# Recognizing a nonpolar helix in bacteriophage f237 ORF10

A helix rich in leucine, valine and isoleucine offers much surface to bury but few groups that fix a partner's orientation, while any polar groups beside it must give up water when covered. This was the problem posed to an 87-residue minibinder by bacteriophage f237 ORF10, from Rheinheimera. The target sequence may represent one domain of that protein.

Target: MFSADMLAELKKAKGYSKDAEILEVLPKSTRSIVSEIKSGKRHLTEEQALFIAHECGLNVQWVLVQLAEETAKTEEAKTVWHDLAKKIRRSATAALLAVIVIFGGLNQNSEPSALGV

Starting binder: MSRAEEMFEAIVEKLKNMPKPSEKDLRELVEKLWRLLKRQMSVKEAVEDLREVRDILKRKRRKSYRYRVLYRIMRYVLRKAEEEAAQ

This is the structural model for those sequences.
Amino acid sequence: MFSADMLAELKKAKGYSKDAEILEVLPKSTRSIVSEIKSGKRHLTEEQALFIAHECGLNVQWVLVQLAEETAKTEEAKTVWHDLAKKIRRSATAALLAVIVIFGGLNQNSEPSALGV
Amino acid sequence: MSRAEEMFEAIVEKLKNMPKPSEKDLRELVEKLWRLLKRQMSVKEAVEDLREVRDILKRKRRKSYRYRVLYRIMRYVLRKAEEEAAQ
């Protein structure tokens, strides 16, 4: 579940070992709210999700689209949000691959032995 | 559309200023690209996509020495990324 995964991301990013440490930083959180998110009974608010995105350096658009998918009330809406999140992922991976392909294809005067192995 | 395209353009501009990059420079580039990838997806998804890129480089490694070096570096970075994802 996305909201629970975001709590885990916050703990990892801040080096927390206890859920109680989440309560000290996550806006409008209580022990019961955190417990319910972890069990899947509740989802993050937009404010809480944005806080985690900023603290973890995550793409804000990706985080909001993931939250929209999780909270959508119909399978059609969930599919639309899921496909948008995949487009964000695919665009980033395509950019990475393009950089590598362009760089690997550049004409350089380097000898093979200069780069070793 | 695309924050990914903006990231790509910035990296390409940086590469134009590296006519003879060292292996260290190439490793730093691949590691930077890995960090940018992680911002756009879950860590598990990023590892999956990095494996796909590694496999593409494997097929290209015979086309140039630079592709062979990039393949070796990608294997190293992927191993580290898989360790990170397991934690």
């Amino acid at each position: 579940m996305f909201s629970a995964d975001m709590l885990a991301e916050l703990k990892k990013a801040k080096g927390y070992s206890k859920d109680a440490e989440i309560l000290e930083v996550l806006p409008k959180s209580t022990r019961s709210i955190v417990s319910e998110i972890k069990s899947g009974k509740r989802h993050l608010t937009e404010e809480q999700a944005l806080f985690i995105a900023h603290e973890c350096g995550l793409n804000v658009q990706w985080v909001l689209v993931q939250l929209a998918e999780e909270t959508a009330k119909t399978e059609e809406a969930k599919t639309v949000w899921h496909d948008l999140a995949k487009k964000i992922r695919r665009s980033a991976t395509a950019a990475l691959l393009a950089v590598i392909v362009i760089f690997g294809g550049l004409n350089q005067n380097s000898e093979p032995s200069a780069l070793g192995v | 559309m695309s924050r990914a395209e903006e990231m790509f353009e910035a990296i390409v501009e940086k590469l134009k200023n590296m006519p003879k990059p060292s292996e260290k420079d190439l490793r730093e580039l691949v590691e930077k690209l890995w960090r940018l990838l992680k911002r756009q997806m879950s860590v598990k998804e990023a590892v999956e996509d990095l494996r796909e890129v590694r496999d593409i480089l494997k097929r290209k490694r015979r086309k140039s020495y630079r592709y062979r070096v990039l393949y070796r570096i990608m294997r190293y970075v992927l191993r580290k990324a898989e360790e990170e994802a397991a934690q």

Structures and outcomes alike were computed rather than measured, with each edit's effect inferred from how a predictive model rated the interface. Every mutant was built on and compared with the baseline, the best design up to that point. All edits were made in the binder.

## 1. Mutant p.Leu57Ala

With p.Leu57Ala, predicted binding was greatly reduced. Leu57, in the binder's third helix, had rested against target Ile100, whereas the alanine mutant could not be placed reliably on the target. Cutting the side chain back to a methyl group probably spoiled a close nonpolar fit.

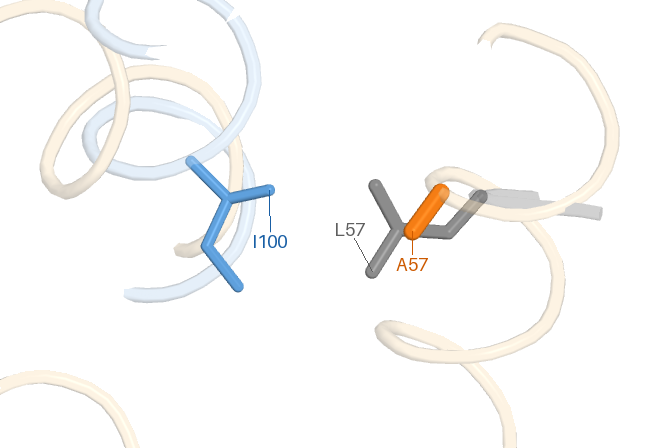
The p.Leu57Ala edit is laid onto the baseline pose beside target Ile100, with the old side chain gray, the new one orange and the target blue. Dashes in these pictures mark polar contacts in a single prediction; the text goes by what most predictions agree on, which may be fewer bonds.

## 2. Mutant p.Met7Glu

The p.Met7Glu mutant scored above the starting design and became the baseline. Neither methionine nor glutamate at this first-helix position made lasting contact with the target, so the contacts did not explain the gain.

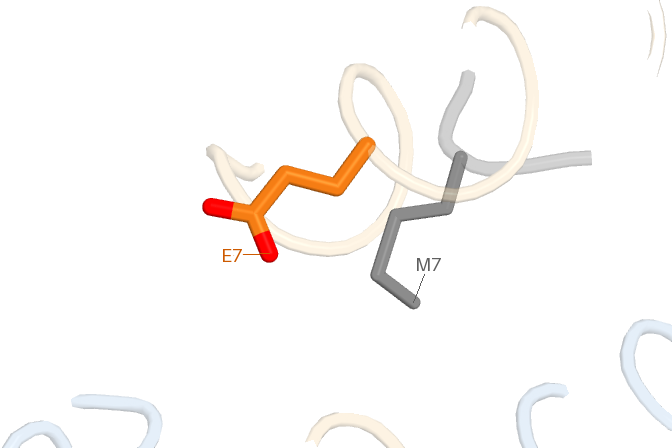
The p.Met7Glu edit is shown with no target residue near enough to draw.

## 3. Mutant p.Gln40Ile

The p.Gln40Ile edit was predicted to impair binding severely. At the end of the second helix, Gln40 had hydrogen-bonded to target Asn59, lain against Asn59 and Ala92, and made a backbone hydrogen bond to Trp62. The mutant had no dependable binding mode. Isoleucine lacks a polar side chain and branches close to the backbone, and either feature may have suited this site poorly.

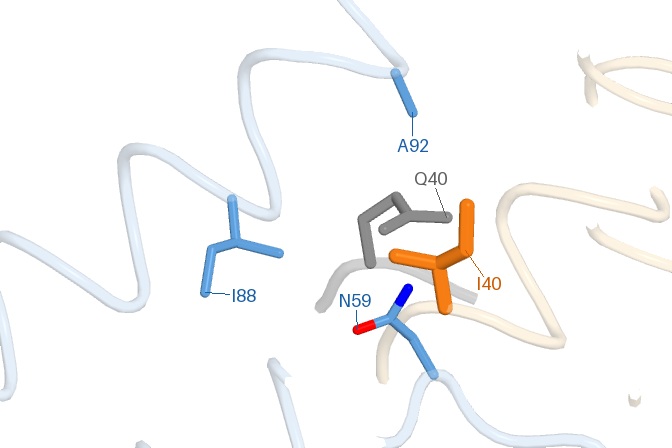
The p.Gln40Ile edit is shown with target Asn59, Ile88 and Ala92.

## 4. Mutant p.Leu15Tyr, p.Gln40Thr, p.Met41Trp

Together, p.Leu15Tyr, p.Gln40Thr and p.Met41Trp made the modelled interaction far weaker. Leu15 in the first helix had contacted target Phe103, Gln40 had bonded to Asn59, and Met41 in a loop had leaned on Arg89. No convincing complex emerged. The larger aromatic side chains or the missing amide could have been responsible, but their effects could not be separated.

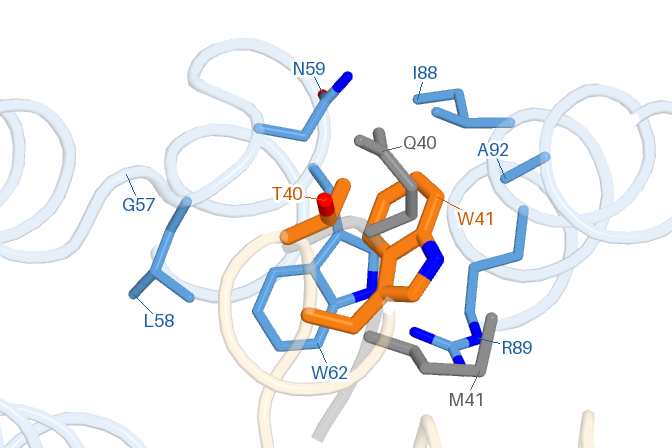
The p.Gln40Thr and p.Met41Trp edits are shown near target Asn59, Trp62, Ile88, Arg89 and Ala92.

## 5. Mutant p.Phe8Ala

The p.Phe8Ala mutant was predicted to bind much more weakly. From the first helix, Phe8 had covered target Ala95 and Leu96, and without its ring the binder's placement became uncertain. Alanine was probably too short to shield this hydrophobic patch from water.

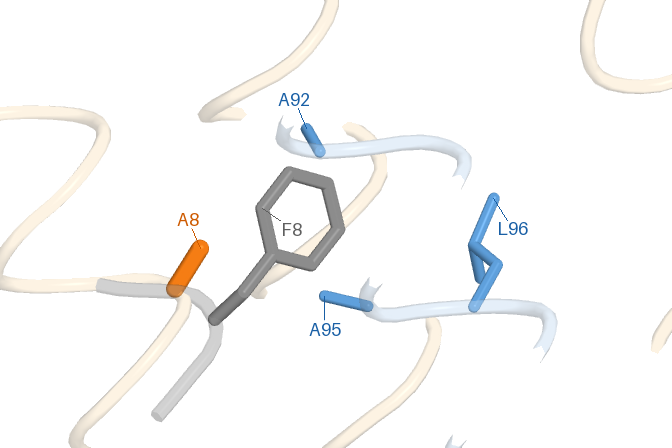
The p.Phe8Ala edit is shown with target Ala92, Ala95 and Leu96.

## 6. Mutant p.Leu57Phe

Carrying p.Leu57Phe, the binder scored far below the baseline. The fit of Leu57 against target Ile100 gave way to a complex that could not be modelled with confidence. Since both a smaller and a larger nonpolar residue had fared badly, size and shape appeared to matter here beyond hydrophobicity alone.

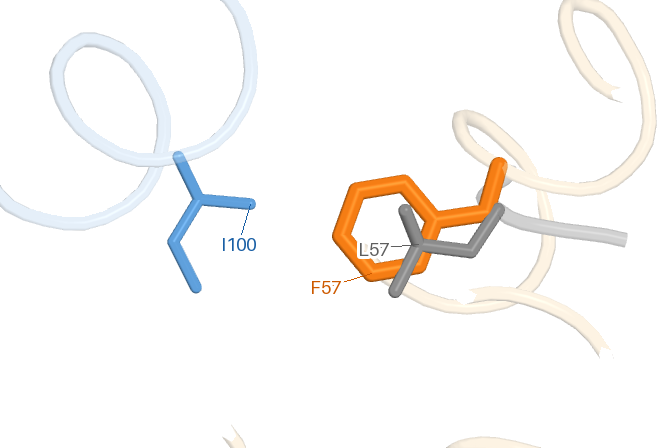
The p.Leu57Phe edit is shown beside target Ile100.

## 7. Mutant p.Gln40Arg

Predicted binding was reduced by p.Gln40Arg. Arginine still lay against target Asn59 and Ala92 and kept the backbone hydrogen bond to Trp62, but the bond to Asn59 was gone. Its long, charged side chain apparently could occupy the space without reproducing the amide's hydrogen-bond geometry.

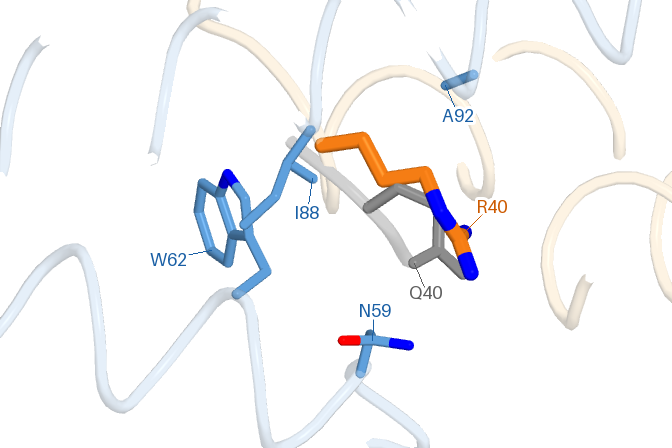
The p.Gln40Arg edit is shown with target Asn59, Trp62, Ile88 and Ala92.

## 8. Mutant p.Val43Phe

The modelled interaction grew stronger with p.Val43Phe, which was carried forward. Val43, in the third helix, had no persistent target contact, and phenylalanine only grazed target Lys12. Elsewhere, binder Glu84 gained a salt bridge to that lysine. The benefit may therefore have been indirect, with the ring favoring an arrangement that brought the charges together.

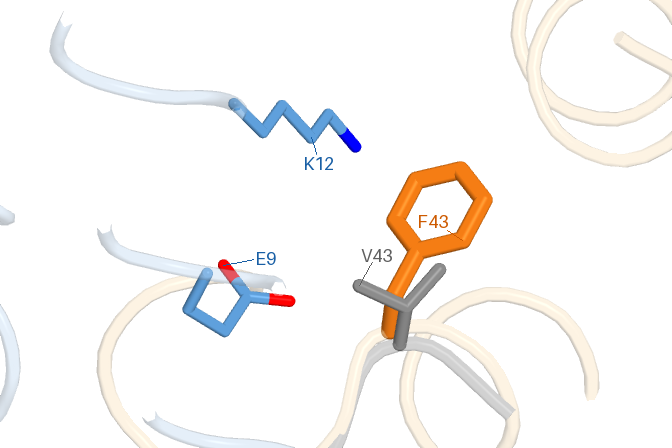
The p.Val43Phe edit is shown with target Glu9 and Lys12.

## 9. Mutant p.Glu48Tyr

After p.Glu48Tyr, predicted binding was sharply reduced. Glu48, in the third helix, had formed a salt bridge with target Arg89, as had binder Glu45 and Asp49. The tyrosine mutant found no reliable position on the target, suggesting that a bulky neutral ring could not stand in for a carboxylate in this cluster.

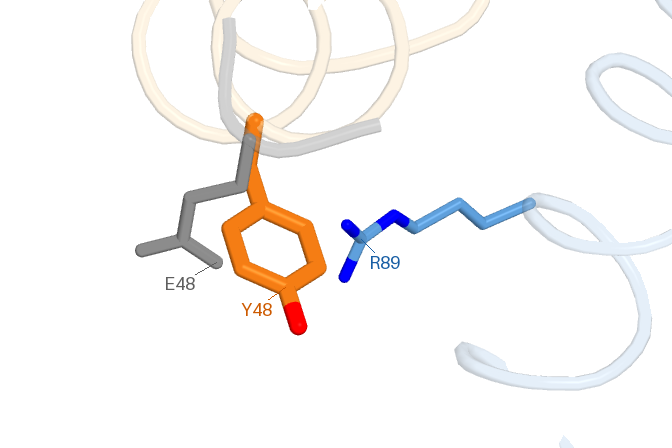
The p.Glu48Tyr edit is shown beside target Arg89.

## 10. Mutant p.Gln40Asn

The p.Gln40Asn mutant was predicted to bind more tightly and became the baseline. Asparagine preserved the hydrogen bond to target Asn59 and the contact with Ala92, and also nestled against Ile88. Unlike isoleucine and arginine, it retained an amide, and being one methylene shorter than glutamine may have let it fit more snugly.

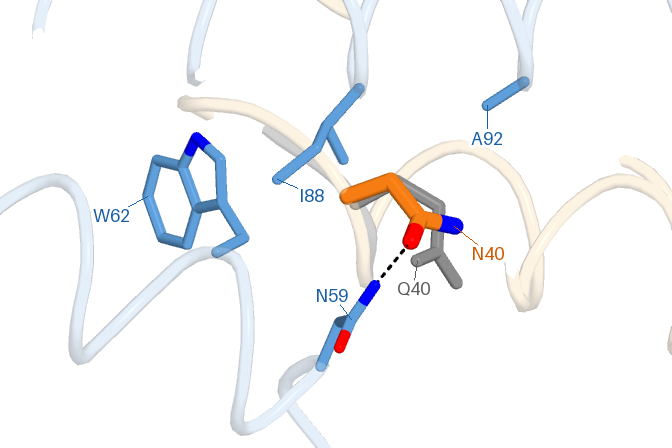
The p.Gln40Asn edit is shown with target Asn59, Trp62, Ile88 and Ala92.

## 11. Mutant p.Lys63Glu

Predicted binding was essentially unchanged by p.Lys63Glu, and the edit was not kept. Lys63, at the end of the third helix, had contacted target Glu111 and formed a salt bridge with it. Glutamate merely brushed Gln108, Asn109 and Ser110, while binder Phe8 gained contact with target Val99. Either the ion pair contributed little or the new packing offset its loss.

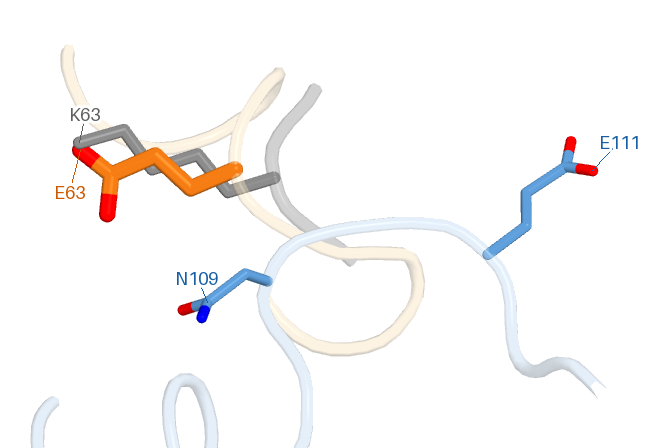
The p.Lys63Glu edit is shown with target Asn109 and Glu111.

## 12. Mutant p.Glu5Leu, p.Leu33Tyr, p.Asp49Ser

The combination of p.Glu5Leu, p.Leu33Tyr and p.Asp49Ser scored far below the baseline. Glu5 had only skimmed target Ser91, but Leu33 in the second helix had fitted against Leu96, Val99 and Ile100, and Asp49 had paired with Arg89 and hydrogen-bonded to Thr93. No trustworthy complex remained. Crowding by tyrosine and loss of the aspartate's charge were both plausible causes, though no edit was tested alone.

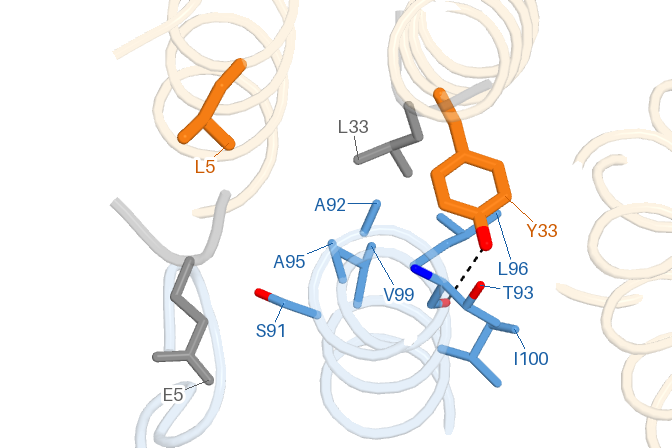
The p.Glu5Leu and p.Leu33Tyr edits are shown near target Ser91, Leu96, Val99 and Ile100.

## 13. Mutant p.Leu26Glu

With p.Leu26Glu, the modelled interaction became much weaker. Leu26, in the second helix, had lain against target Phe103, and the mutant could not be positioned with any certainty. A carboxylate is costly to strip of water, and a phenyl ring probably offered little in return.

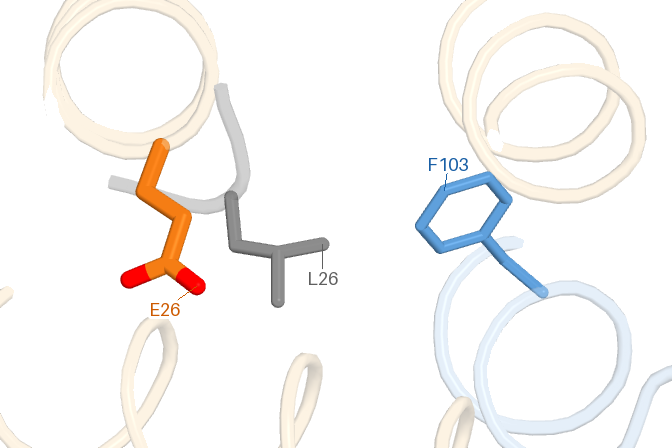
The p.Leu26Glu edit is laid onto the baseline pose beside target Phe103.

## 14. Mutant p.Arg39Lys

The p.Arg39Lys mutant scored about level with the baseline, which was retained. In the second helix, lysine kept the contact with target Gly57 and the backbone-to-backbone hydrogen bond with Asn59, but lost arginine's hydrogen bond to the Gly57 backbone and its contact with Leu58. Elsewhere, binder Leu70 reached target Phe103 and binder Lys60 left target Val101. The guanidinium group thus seemed dispensable.

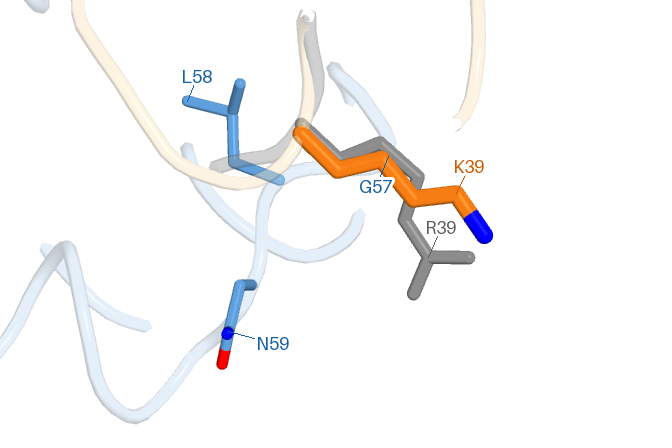
The p.Arg39Lys edit is shown with target Gly57, Leu58 and Asn59.

## 15. Mutant p.Trp34Phe, p.Asn40Gln, p.Asp49Gln

Jointly, p.Trp34Phe, p.Asn40Gln and p.Asp49Gln were predicted to impair binding greatly. Trp34 in the second helix had made only glancing contact with target Leu96, Asn40 had engaged Asn59, Ile88 and Ala92, and Asp49 had held Arg89 and Thr93. The mutant's binding mode was unresolved. Because earlier baselines had accommodated Gln40, that reversal seemed insufficient as an explanation, and the neutralized Asp49 was a reasonable but unproven suspect.

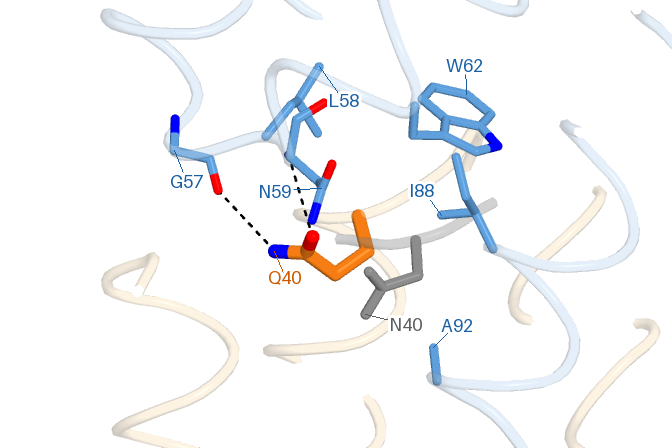
The p.Asn40Gln edit is shown near target Asn59, Trp62, Ile88 and Ala92.

## 16. Mutant p.Arg3His, p.Phe8Met, p.Leu15Lys

Predicted binding was improved by p.Arg3His, p.Phe8Met and p.Leu15Lys, and all three first-helix edits entered the baseline. His3 grazed target Asn59, whereas Arg3 had grazed Gln61. Met8 gave up Ala92 but still covered Ala95 and Leu96, apparently supplying the bulk that alanine had lacked. Lys15 kept the contact with Phe103, presumably through its methylene groups.

Elsewhere, binder Asn40 gained a backbone hydrogen bond to target Trp62, binder Lys60 lost contact with target Val101, and binder Arg66 lost its hydrogen bond to the target's Phe103 backbone. No single edit could be credited.

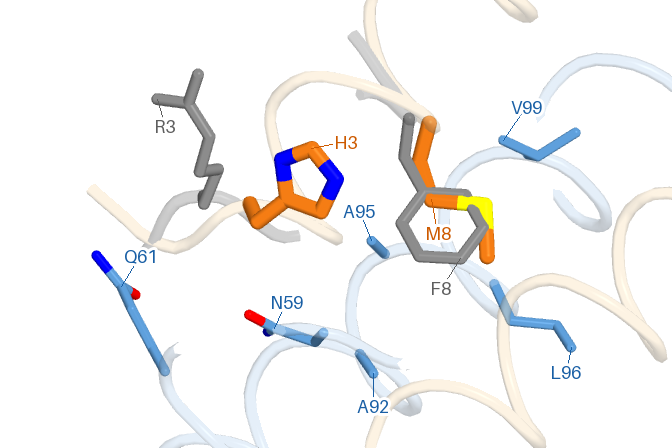
The p.Arg3His and p.Phe8Met edits are shown near target Asn59, Gln61, Ala95 and Leu96.

## 17. Mutant p.Glu45His

The p.Glu45His mutant was predicted to bind far more weakly. Histidine still touched target Arg89 from the third helix, but glutamate's salt bridge disappeared and the binder shifted. Binder Pro21 and Leu26 gained contacts with target Phe103 and binder Arg66 recovered its bond to that residue's backbone, while binder Asn40 left target Ile88. These gains evidently did not compensate, suggesting that the negative charge had helped to set the binder's position.

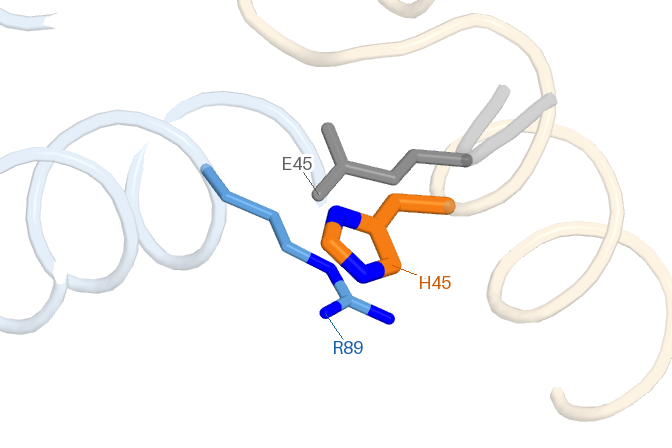
The p.Glu45His edit is shown beside target Arg89.

## What the target favored

The best design overall was mutant 16, which carried p.Arg3His, p.Met7Glu, p.Phe8Met, p.Leu15Lys, p.Gln40Asn and p.Val43Phe. It scored far above the starting binder, and its interface was predicted with confidence.

Final binder: MSHAEEEMEAIVEKKKNMPKPSEKDLRELVEKLWRLLKRNMSFKEAVEDLREVRDILKRKRRKSYRYRVLYRIMRYVLRKAEEEAAQ

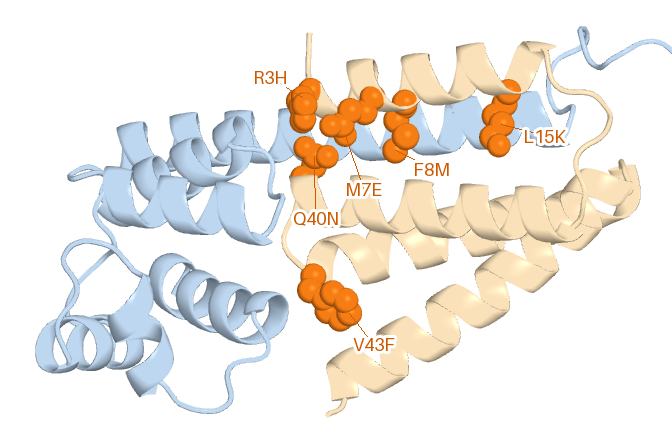
The whole final complex is shown with the target pale blue, the binder pale orange and side chains that differ from the start as orange spheres.

The predictions favored well-fitted nonpolar cover for the target helix: leucine at binder position 57 against Ile100, and methionine or phenylalanine at 8 over Ala95 and Leu96. Binder Leu33 and Leu37 extended this cover, although neither was tested alone. Leucine was preferred to glutamate at 26, even though its contact with target Phe103 was not evident in the final model.

Among polar contacts, the predictions favored acidic residues around target Arg89, clearly at binder positions 45 and 48 and probably at 49, and a short amide at 40 facing target Asn59. Glutamate at 7 and phenylalanine at 43 helped with little or no direct contact, while 39 and 63 tolerated the substitutions tried. The changes to avoid, according to the predictions, were shrinking position 8 to alanine, resizing Leu57, placing an acid at 26, removing the amide at 40, and neutralizing the carboxylates around target Arg89.